# Side-chain preferences of a nanobody against a bacterial pleckstrin homology domain

The nanobody covers a surface where a helix, several strands and nearby loops meet, with hydrophobic side chains lying beside a pair of arginines. This surface belongs to a pleckstrin homology domain-containing protein from Actinomycetota. All structures and outcomes described here are computed, and none has been measured.

Target sequence: MATLAVEGDELHLQLSTWEKIGAFHSDIRVPTDSVAAVDVATVPRSTVRGMRSPGTGLPGVVALGTWRYRGGPDFIAVYRNRPSVVVTLRNQPFTRLIVSVDDPDAVAAEIRRAIPSAAA

Starting nanobody: QVQLVESGGGLVQSGDSLRLSCTASGRTSLILLMGWYRQAPGKRRELVADIFPDGRTDYADSVKGRFTISRDNTKDTVYLQMNSLKPEDTAVYYCNAILLLGGEQYWGKGTQVTVSS

Predicted complex (target, then binder):
């Protein structure tokens, strides 16, 4: 499954081989100073907006790839009802990264600590 | 274009173990998720367990600690080891496969598991 980790001044969304195939996309790296917000979604399907293009989707099971809408797109890697981290970005190709992770509170905290304006 | 064939069902006593298997054939290279659902008479079909290509698993709360799902990618086969069976586990067990890209879903015909007290 995908991982979100802070690596120096970047946030790295690492995809497995099967996720790259299913998403039609490679790993995503964004500057940590591009992060506007980090949230945890306990009902991640409620965060999905727009239409899949391209990727894999089956409601209630998987949302993997690019979701396009006015003000988007989002990159999504969400499985079943697994809790997810929602990373809102500024000035990046994706507006949000929405990712199922094993410990979403810990991941969100790590990302928040890496934001240059985290004291605000 | 995936066919799923289950085997291993039967009649057992409470406390017994049973192992189900499901073999996929056809366009199996795009299978994302394989798993097991079950349906008891008069009840809705429910997820029992599923497994991803990297070995990560999901289990229904009612079977955690008793059932173990495993996957042999070289044989396109998924197994469900069911230990400490209870009468409440009586159901038709269906194999399920979900594919990458199109999100297509395939079902087996099901195999009956009956647990007598």
């Amino acid at each position: 499954m995908a991982t979100l980790a802070v690596e120096g001044d970047e946030l790295h969304l690492q995809l497995s081989t099967w996720e790259k195939i299913g998403a039609f996309h490679s790993d995503i790296r964004v500057p940590t100073d591009s992060v506007a917000a980090v949230d945890v979604a306990t009902v991640p399907r409620s965060t999905v907006r727009g239409m899949r293009s391209p990727g894999t989707g089956l409601p209630g099971v998987v949302a993997l790839g690019t979701w396009r809408y006015r003000g988007g797109p989002d990159f999504i890697a969400v499985y079943r009802n697994r809790p997810s981290v929602v990373v809102t970005l500024r000035n990046q190709p994706f507006t949000r990264l929405i990712v199922s992770v094993d410990d979403p509170d810990a991941v969100a905290a790590e990302i928040r600590r890496a934001i240059p304006s985290a004291a605000a | 274009q995936v066919q799923l064939v289950e085997s291993g069902g039967g009649l057992v006593q409470s406390g017994d173990s049973l192992r189900l298997s499901c073999t996929a054939s056809g366009r199996t290279s795009l299978i994302l998720l394989m798993g097991w659902y079950r349906q008891a008479p008069g009840k809705r079909r429910e997820l029992v367990a599923d497994i991803f290509p990297d070995g990560r698993t999901d289990y229904a709360d009612s079977v955690k600690g008793r059932f173990t799902i495993s996957r042999d990618n070289t044989k396109d086969t998924v197994y469900l080891q069911m230990n400490s069976l209870k009468p409440e586990d009586t159901a038709v067990y269906y194999c399920n496969a979900i594919l990458l890209l199109g999100g297509e879903q395939y079902w087996g015909k099901g195999t009956q598991v009956t647990v007598s007290s």

Numbering is sequential along each chain and follows no antibody scheme. At the start, the nanobody's CDR3 lies against target Trp18, Ile21, Leu58 and Val61, while CDR1 touches target Val62. CDR2 reaches target Met1, Trp18, Tyr79 and Asp102, and its Asp50 and Asp58 form salt bridges with target Arg80 and Arg82, respectively. Each step mutates the nanobody and is compared with the parent sequence, the best design so far.

## 1. L33F + L99K

L33F + L99K is predicted to be very harmful. In the parent sequence, Leu33 of CDR1 grazes target Val61 and Arg80, and Leu99 of CDR3 grazes target Thr56. The variant has no reliable placement on the target. Either the added ring or the added charge could be responsible.

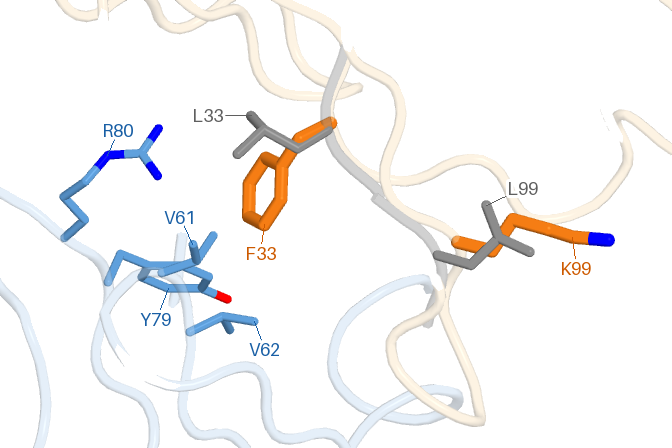
L33F + L99K near target Val61, Val62, Tyr79 and Arg80, with old side chains gray, new ones orange and target residues blue. In every panel, a dashed line is a polar contact in that particular model; only those that persist from model to model count as bonds in the text.

## 2. L33E

L33E comes out far behind in the prediction. Although glutamate might in principle pair with target Arg80, no dependable complex emerges. The leucine's light contacts may understate its role, and a charge may be poorly accommodated beside target Val61.

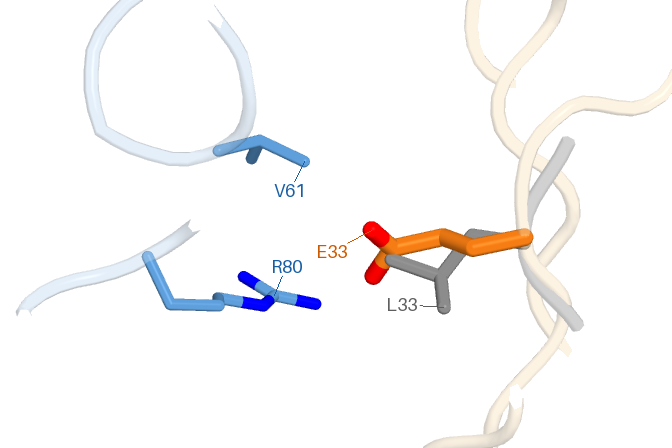
L33E laid onto the parent's pose, beside target Val61 and Arg80.

## 3. L100M

L100M is predicted to be harmless, and the parent sequence stays. Like leucine, methionine at this CDR3 position rests on target Trp18 and Ile21, and it also reaches Gly22. The helix seems to accept either hydrophobic side chain.

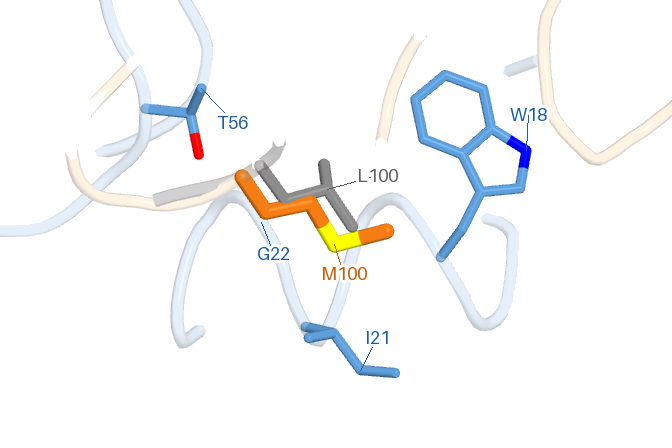
L100M among target Trp18, Ile21, Gly22 and Thr56.

## 4. L32G

With L32G, the design falls far behind in the prediction. Leu32 of CDR1 sits against target Val62, whereas the glycine variant cannot be positioned with confidence. Removing the side chain probably costs hydrophobic packing and may loosen the loop.

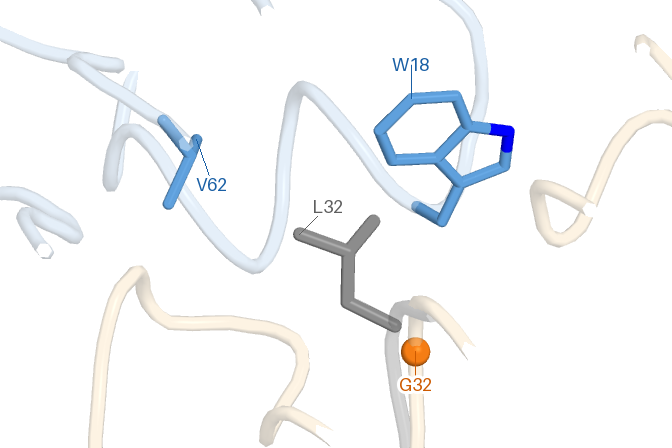
L32G superimposed on the parent's pose, near target Trp18 and Val62.

## 5. L100F + L101F

L100F + L101F comes out ahead in the prediction and becomes the parent sequence. Phe100 lies on target Trp18 and Gly22, giving up Ile21. Phe101 keeps the leucine's backbone hydrogen bond to target Thr56, adds one to the backbone of Gly57, and packs against Ile21 and Phe24. Nanobody Asp54 also gains contact with target Trp18. The rings plausibly cover this hydrophobic patch more fully, though neither can be credited alone.

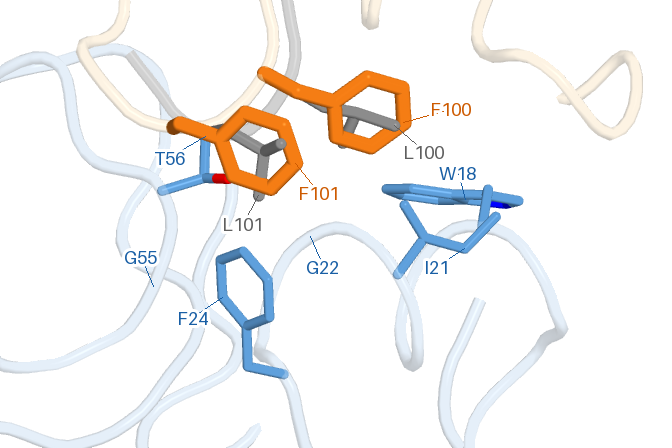
L100F + L101F with target Trp18, Ile21, Gly22, Phe24 and Thr56.

## 6. F52L

F52L is predicted to be helpful and is carried forward. Leucine at this CDR2 position meets the same target residues as phenylalanine: Met1, Trp18 and Tyr79. Nanobody Asp58 loses its salt bridge to target Arg82. The smaller side chain may fit more comfortably, but the contacts do not explain the gain.

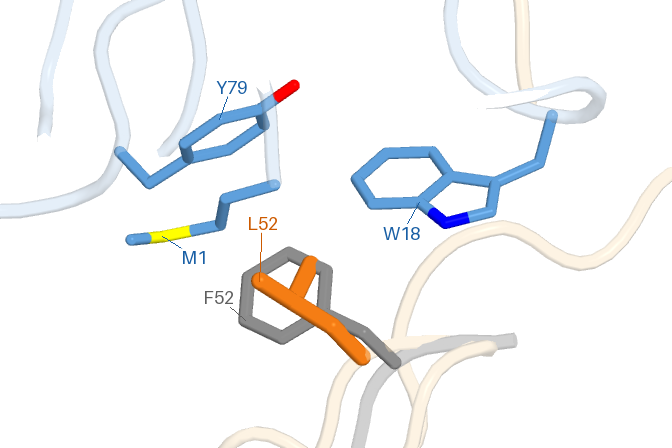
F52L beside target Met1, Trp18 and Tyr79.

## 7. G55D

The prediction puts G55D ahead, and it joins the parent sequence. Neither glycine nor aspartate at this CDR2 position holds a steady contact with the target. Elsewhere, nanobody Asp50 gains a salt bridge to target Arg82, Leu52 packs on that arginine, and Tyr37 packs on target Arg80. Nanobody Thr57 loses its backbone hydrogen bond to Arg82. The benefit appears indirect, perhaps arising from loop shape or added negative charge.

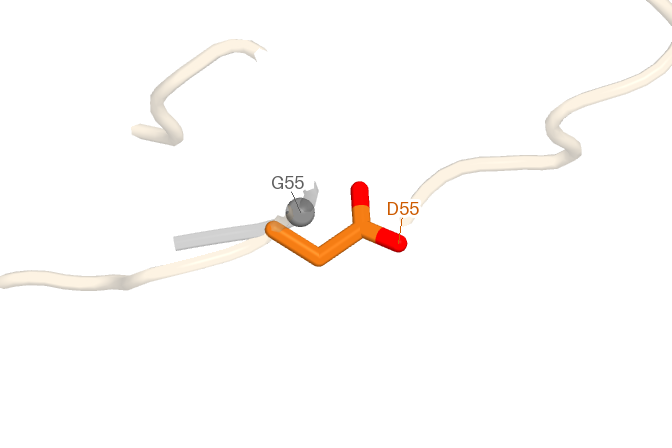
G55D, with no target residue close enough to be drawn.

## 8. L52P

L52P is predicted to be strongly harmful. Leucine touches target Met1, Trp18, Tyr79 and Arg82, and proline retains none of them. Nanobody Leu32 and Asp54 also leave target Trp18, while the salt bridge to target Arg82 passes from Asp50 to Asp58. Proline is probably too short here, and may distort CDR2 next to the existing Pro53.

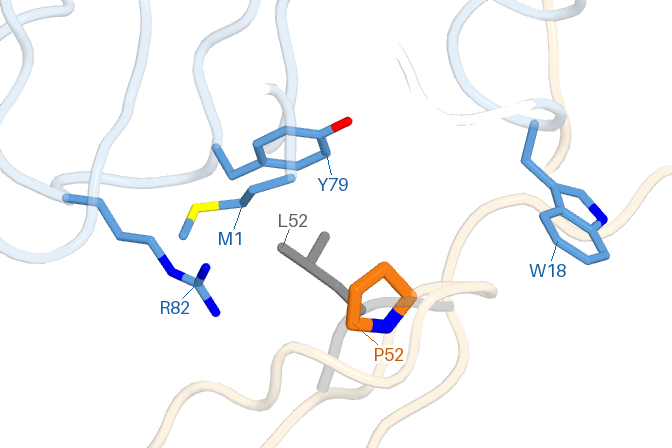
L52P with target Met1, Trp18, Tyr79 and Arg82.

## 9. D58N

D58N comes out level in the prediction and is not retained. Both side chains rest against target Arg82. Since nanobody Asp50 now supplies the salt bridge, the charge at position 58 appears dispensable.

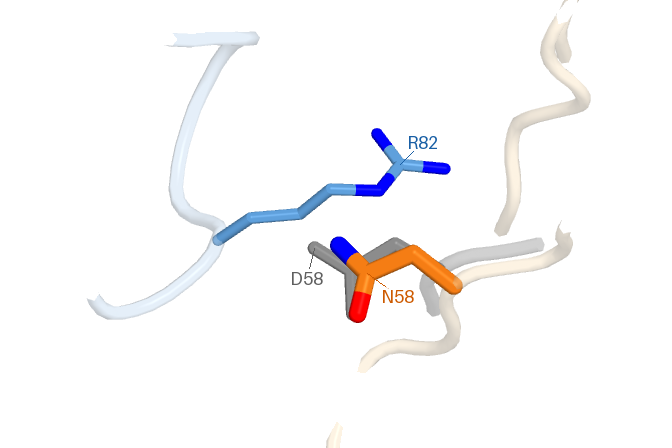
D58N next to target Arg82.

## 10. L32F

L32F comes out behind in the prediction. Phenylalanine keeps the leucine's contacts with target Trp18 and Val62 and adds Tyr79. However, nanobody Asp50 and Leu52 lose target Arg82, which pairs with Asp58 instead, and Tyr37 stops packing on target Arg80. The larger ring may shift the nanobody enough to disturb its hold on the arginines.

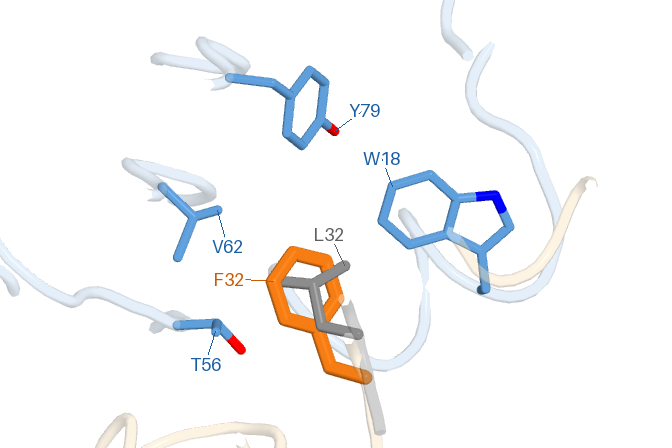
L32F among target Trp18, Thr56, Val62 and Tyr79.

## 11. L33I

The prediction finds L33I harmless, leaving the parent sequence unchanged. Leucine now packs on target Arg80, whereas isoleucine leans on Val62. Nanobody Tyr37 loses its packing on Arg80, and Asp58 gains a hydrogen bond to target Asn81. Preserving size and hydrophobicity seems to matter more than the exact partner.

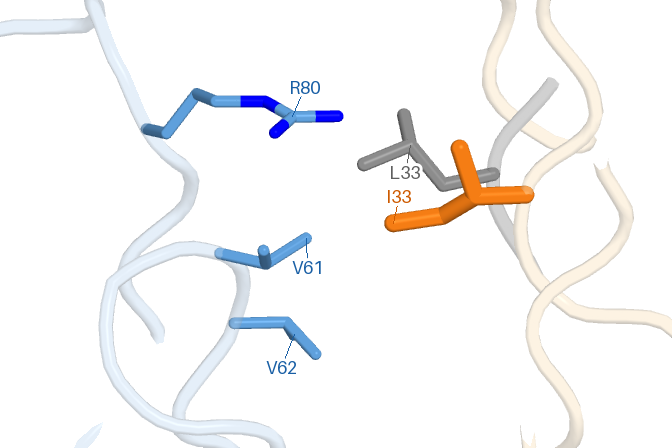
L33I near target Val61, Val62 and Arg80.

## 12. P53Y

P53Y lands far behind in the prediction. Pro53 of CDR2 rests on target Trp18. Tyrosine keeps that contact, packs on Ser16 and Glu19, and hydrogen-bonds to Ser16 and the Met1 backbone. Yet nanobody Leu32, Leu52 and Asp54 all lose Trp18. The bulky ring seems to displace its neighbours from the tryptophan, at a cost its new bonds do not repay.

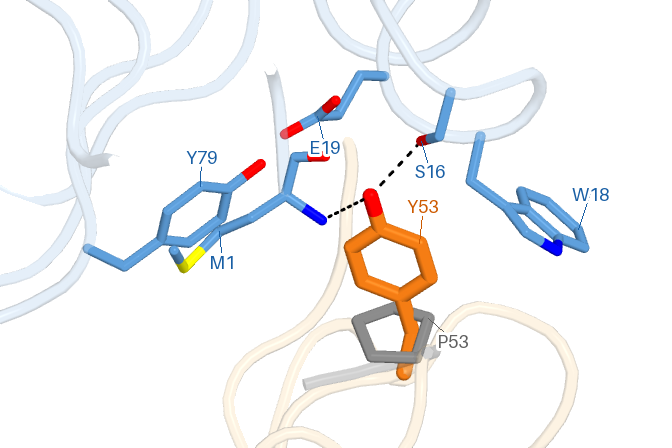
P53Y with target Met1, Ser16, Trp18, Glu19 and Tyr79.

## 13. G102S

G102S is predicted to be harmless but is not adopted. Glycine and serine at this CDR3 position both only brush target Arg52 and Gly57. Nanobody Phe101 loses its backbone hydrogen bond with Gly57, which suggests that this bond contributes little.

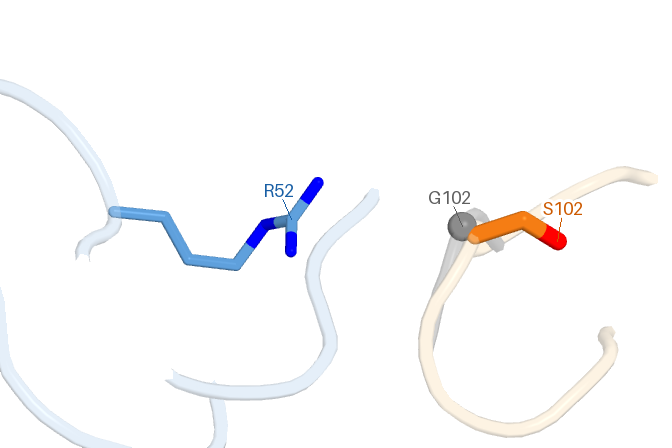
G102S beside target Arg52.

## 14. F100L + F101G

F100L + F101G is predicted to be harmful. Leu100 touches target Ile21 and Gly22 but loses Trp18. Gly101 keeps only the backbone hydrogen bond to target Thr56, giving up Ile21, Phe24 and Gly57. Nanobody Asp50 and Leu52 also lose target Arg82. Reduced hydrophobic coverage is a likely cause, although the two mutations cannot be separated.

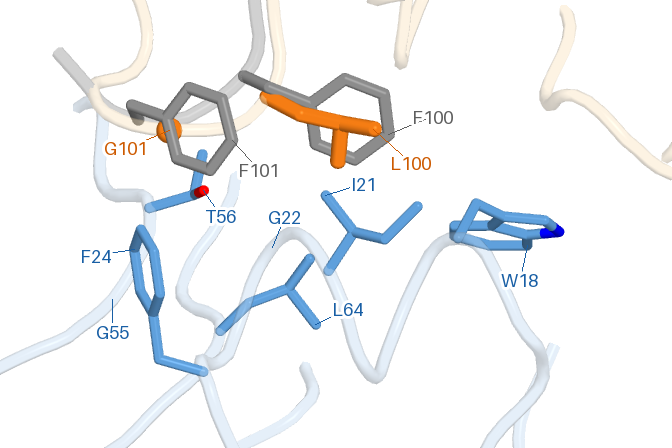
F100L + F101G with target Trp18, Ile21, Gly22, Phe24 and Thr56.

## 15. L33W

In the prediction, L33W comes out far behind. Leucine fits against target Arg80, but with tryptophan the complex has no trustworthy arrangement. The indole is probably too large for a site that accepts leucine and isoleucine.

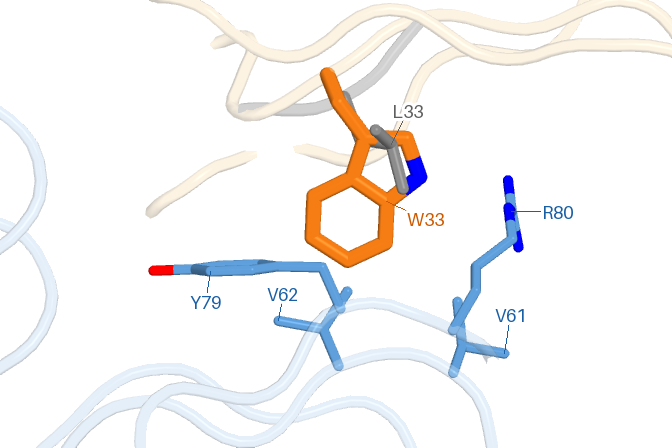
L33W overlaid on the parent's pose, near target Val61, Val62, Tyr79 and Arg80.

## 16. L33Q

L33Q is predicted to be very harmful. Glutamine only skims target Arg80 and Arg82, in place of leucine's packing on Arg80, and nanobody Leu52 and Asp54 lose target Trp18. Because glutamine is neutral and close to leucine in size, polarity itself seems unwelcome here.

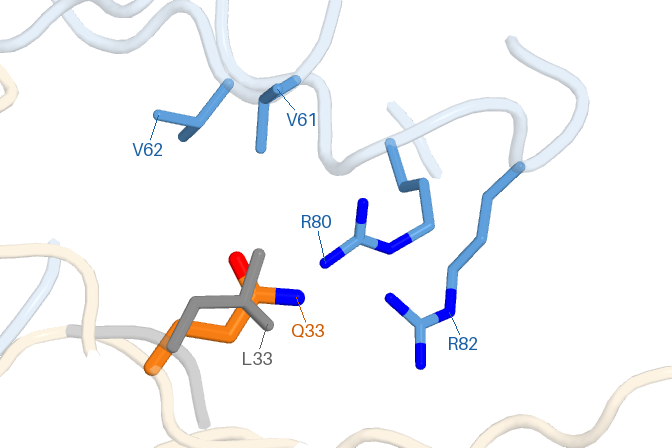
L33Q among target Val61, Val62, Arg80 and Arg82.

## 17. D50W + F101L

D50W + F101L falls far behind in the prediction, and no credible complex is obtained. Tryptophan removes the carboxylate that bridges target Arg80 and Arg82, while leucine replaces the ring lying on target Ile21 and Phe24. The starting design reaches the target with Leu101, so suspicion falls mainly on D50W, though it is not tested alone.

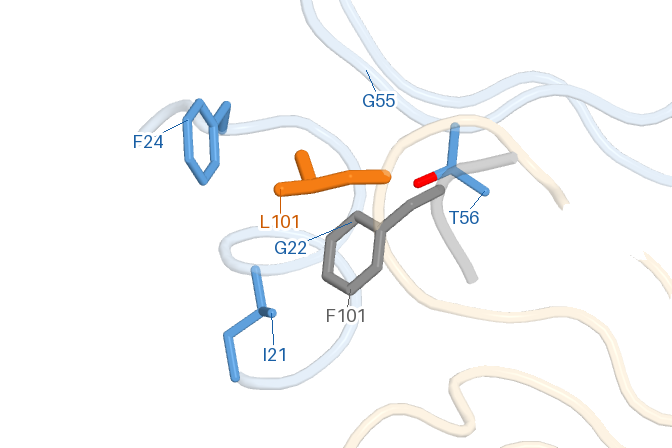
F101L with target Ile21, Gly22, Phe24, Gly55 and Thr56.

## What the target wants from a binder

The best design is that of step 7, carrying F52L + G55D + L100F + L101F. It comes out far ahead of the start in the prediction, with a confidently modelled interface.

Final nanobody: QVQLVESGGGLVQSGDSLRLSCTASGRTSLILLMGWYRQAPGKRRELVADILPDDRTDYADSVKGRFTISRDNTKDTVYLQMNSLKPEDTAVYYCNAILFFGGEQYWGKGTQVTVSS

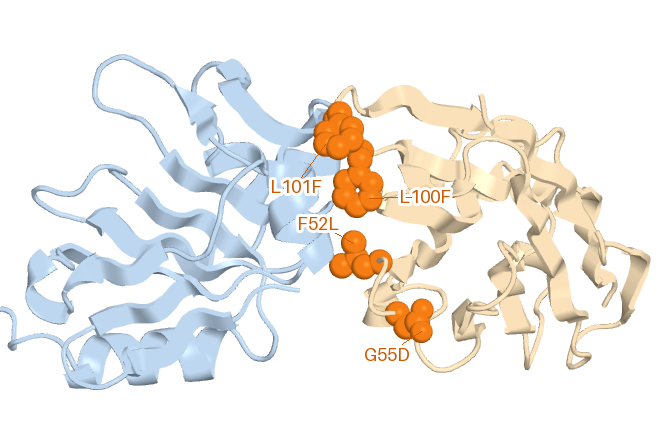
The final complex, with the target pale blue, the nanobody pale orange and the side chains that differ from the start as orange spheres.

The predictions favor hydrophobic coverage of the target helix and its surroundings. The nanobody's Phe100 and Phe101, supported as a pair, span target Trp18, Ile21, Gly22 and Phe24. Its Leu32, Leu52 and Pro53 gather around Trp18, where moderate size appears best: leucine beats phenylalanine and glycine at 32, and phenylalanine and proline at 52. Position 33 favors leucine or isoleucine.

The target's Arg80 and Arg82 appear best served by nanobody Asp50, assisted by Tyr37, and Asp55 helps without a steady contact. Nanobody positions 58 and 102 tolerate the conservative changes tried. The predictions argue against polar, charged or large aromatic side chains at 33, tyrosine at 53, and new contacts gained at the expense of those around Trp18 and the arginine pair.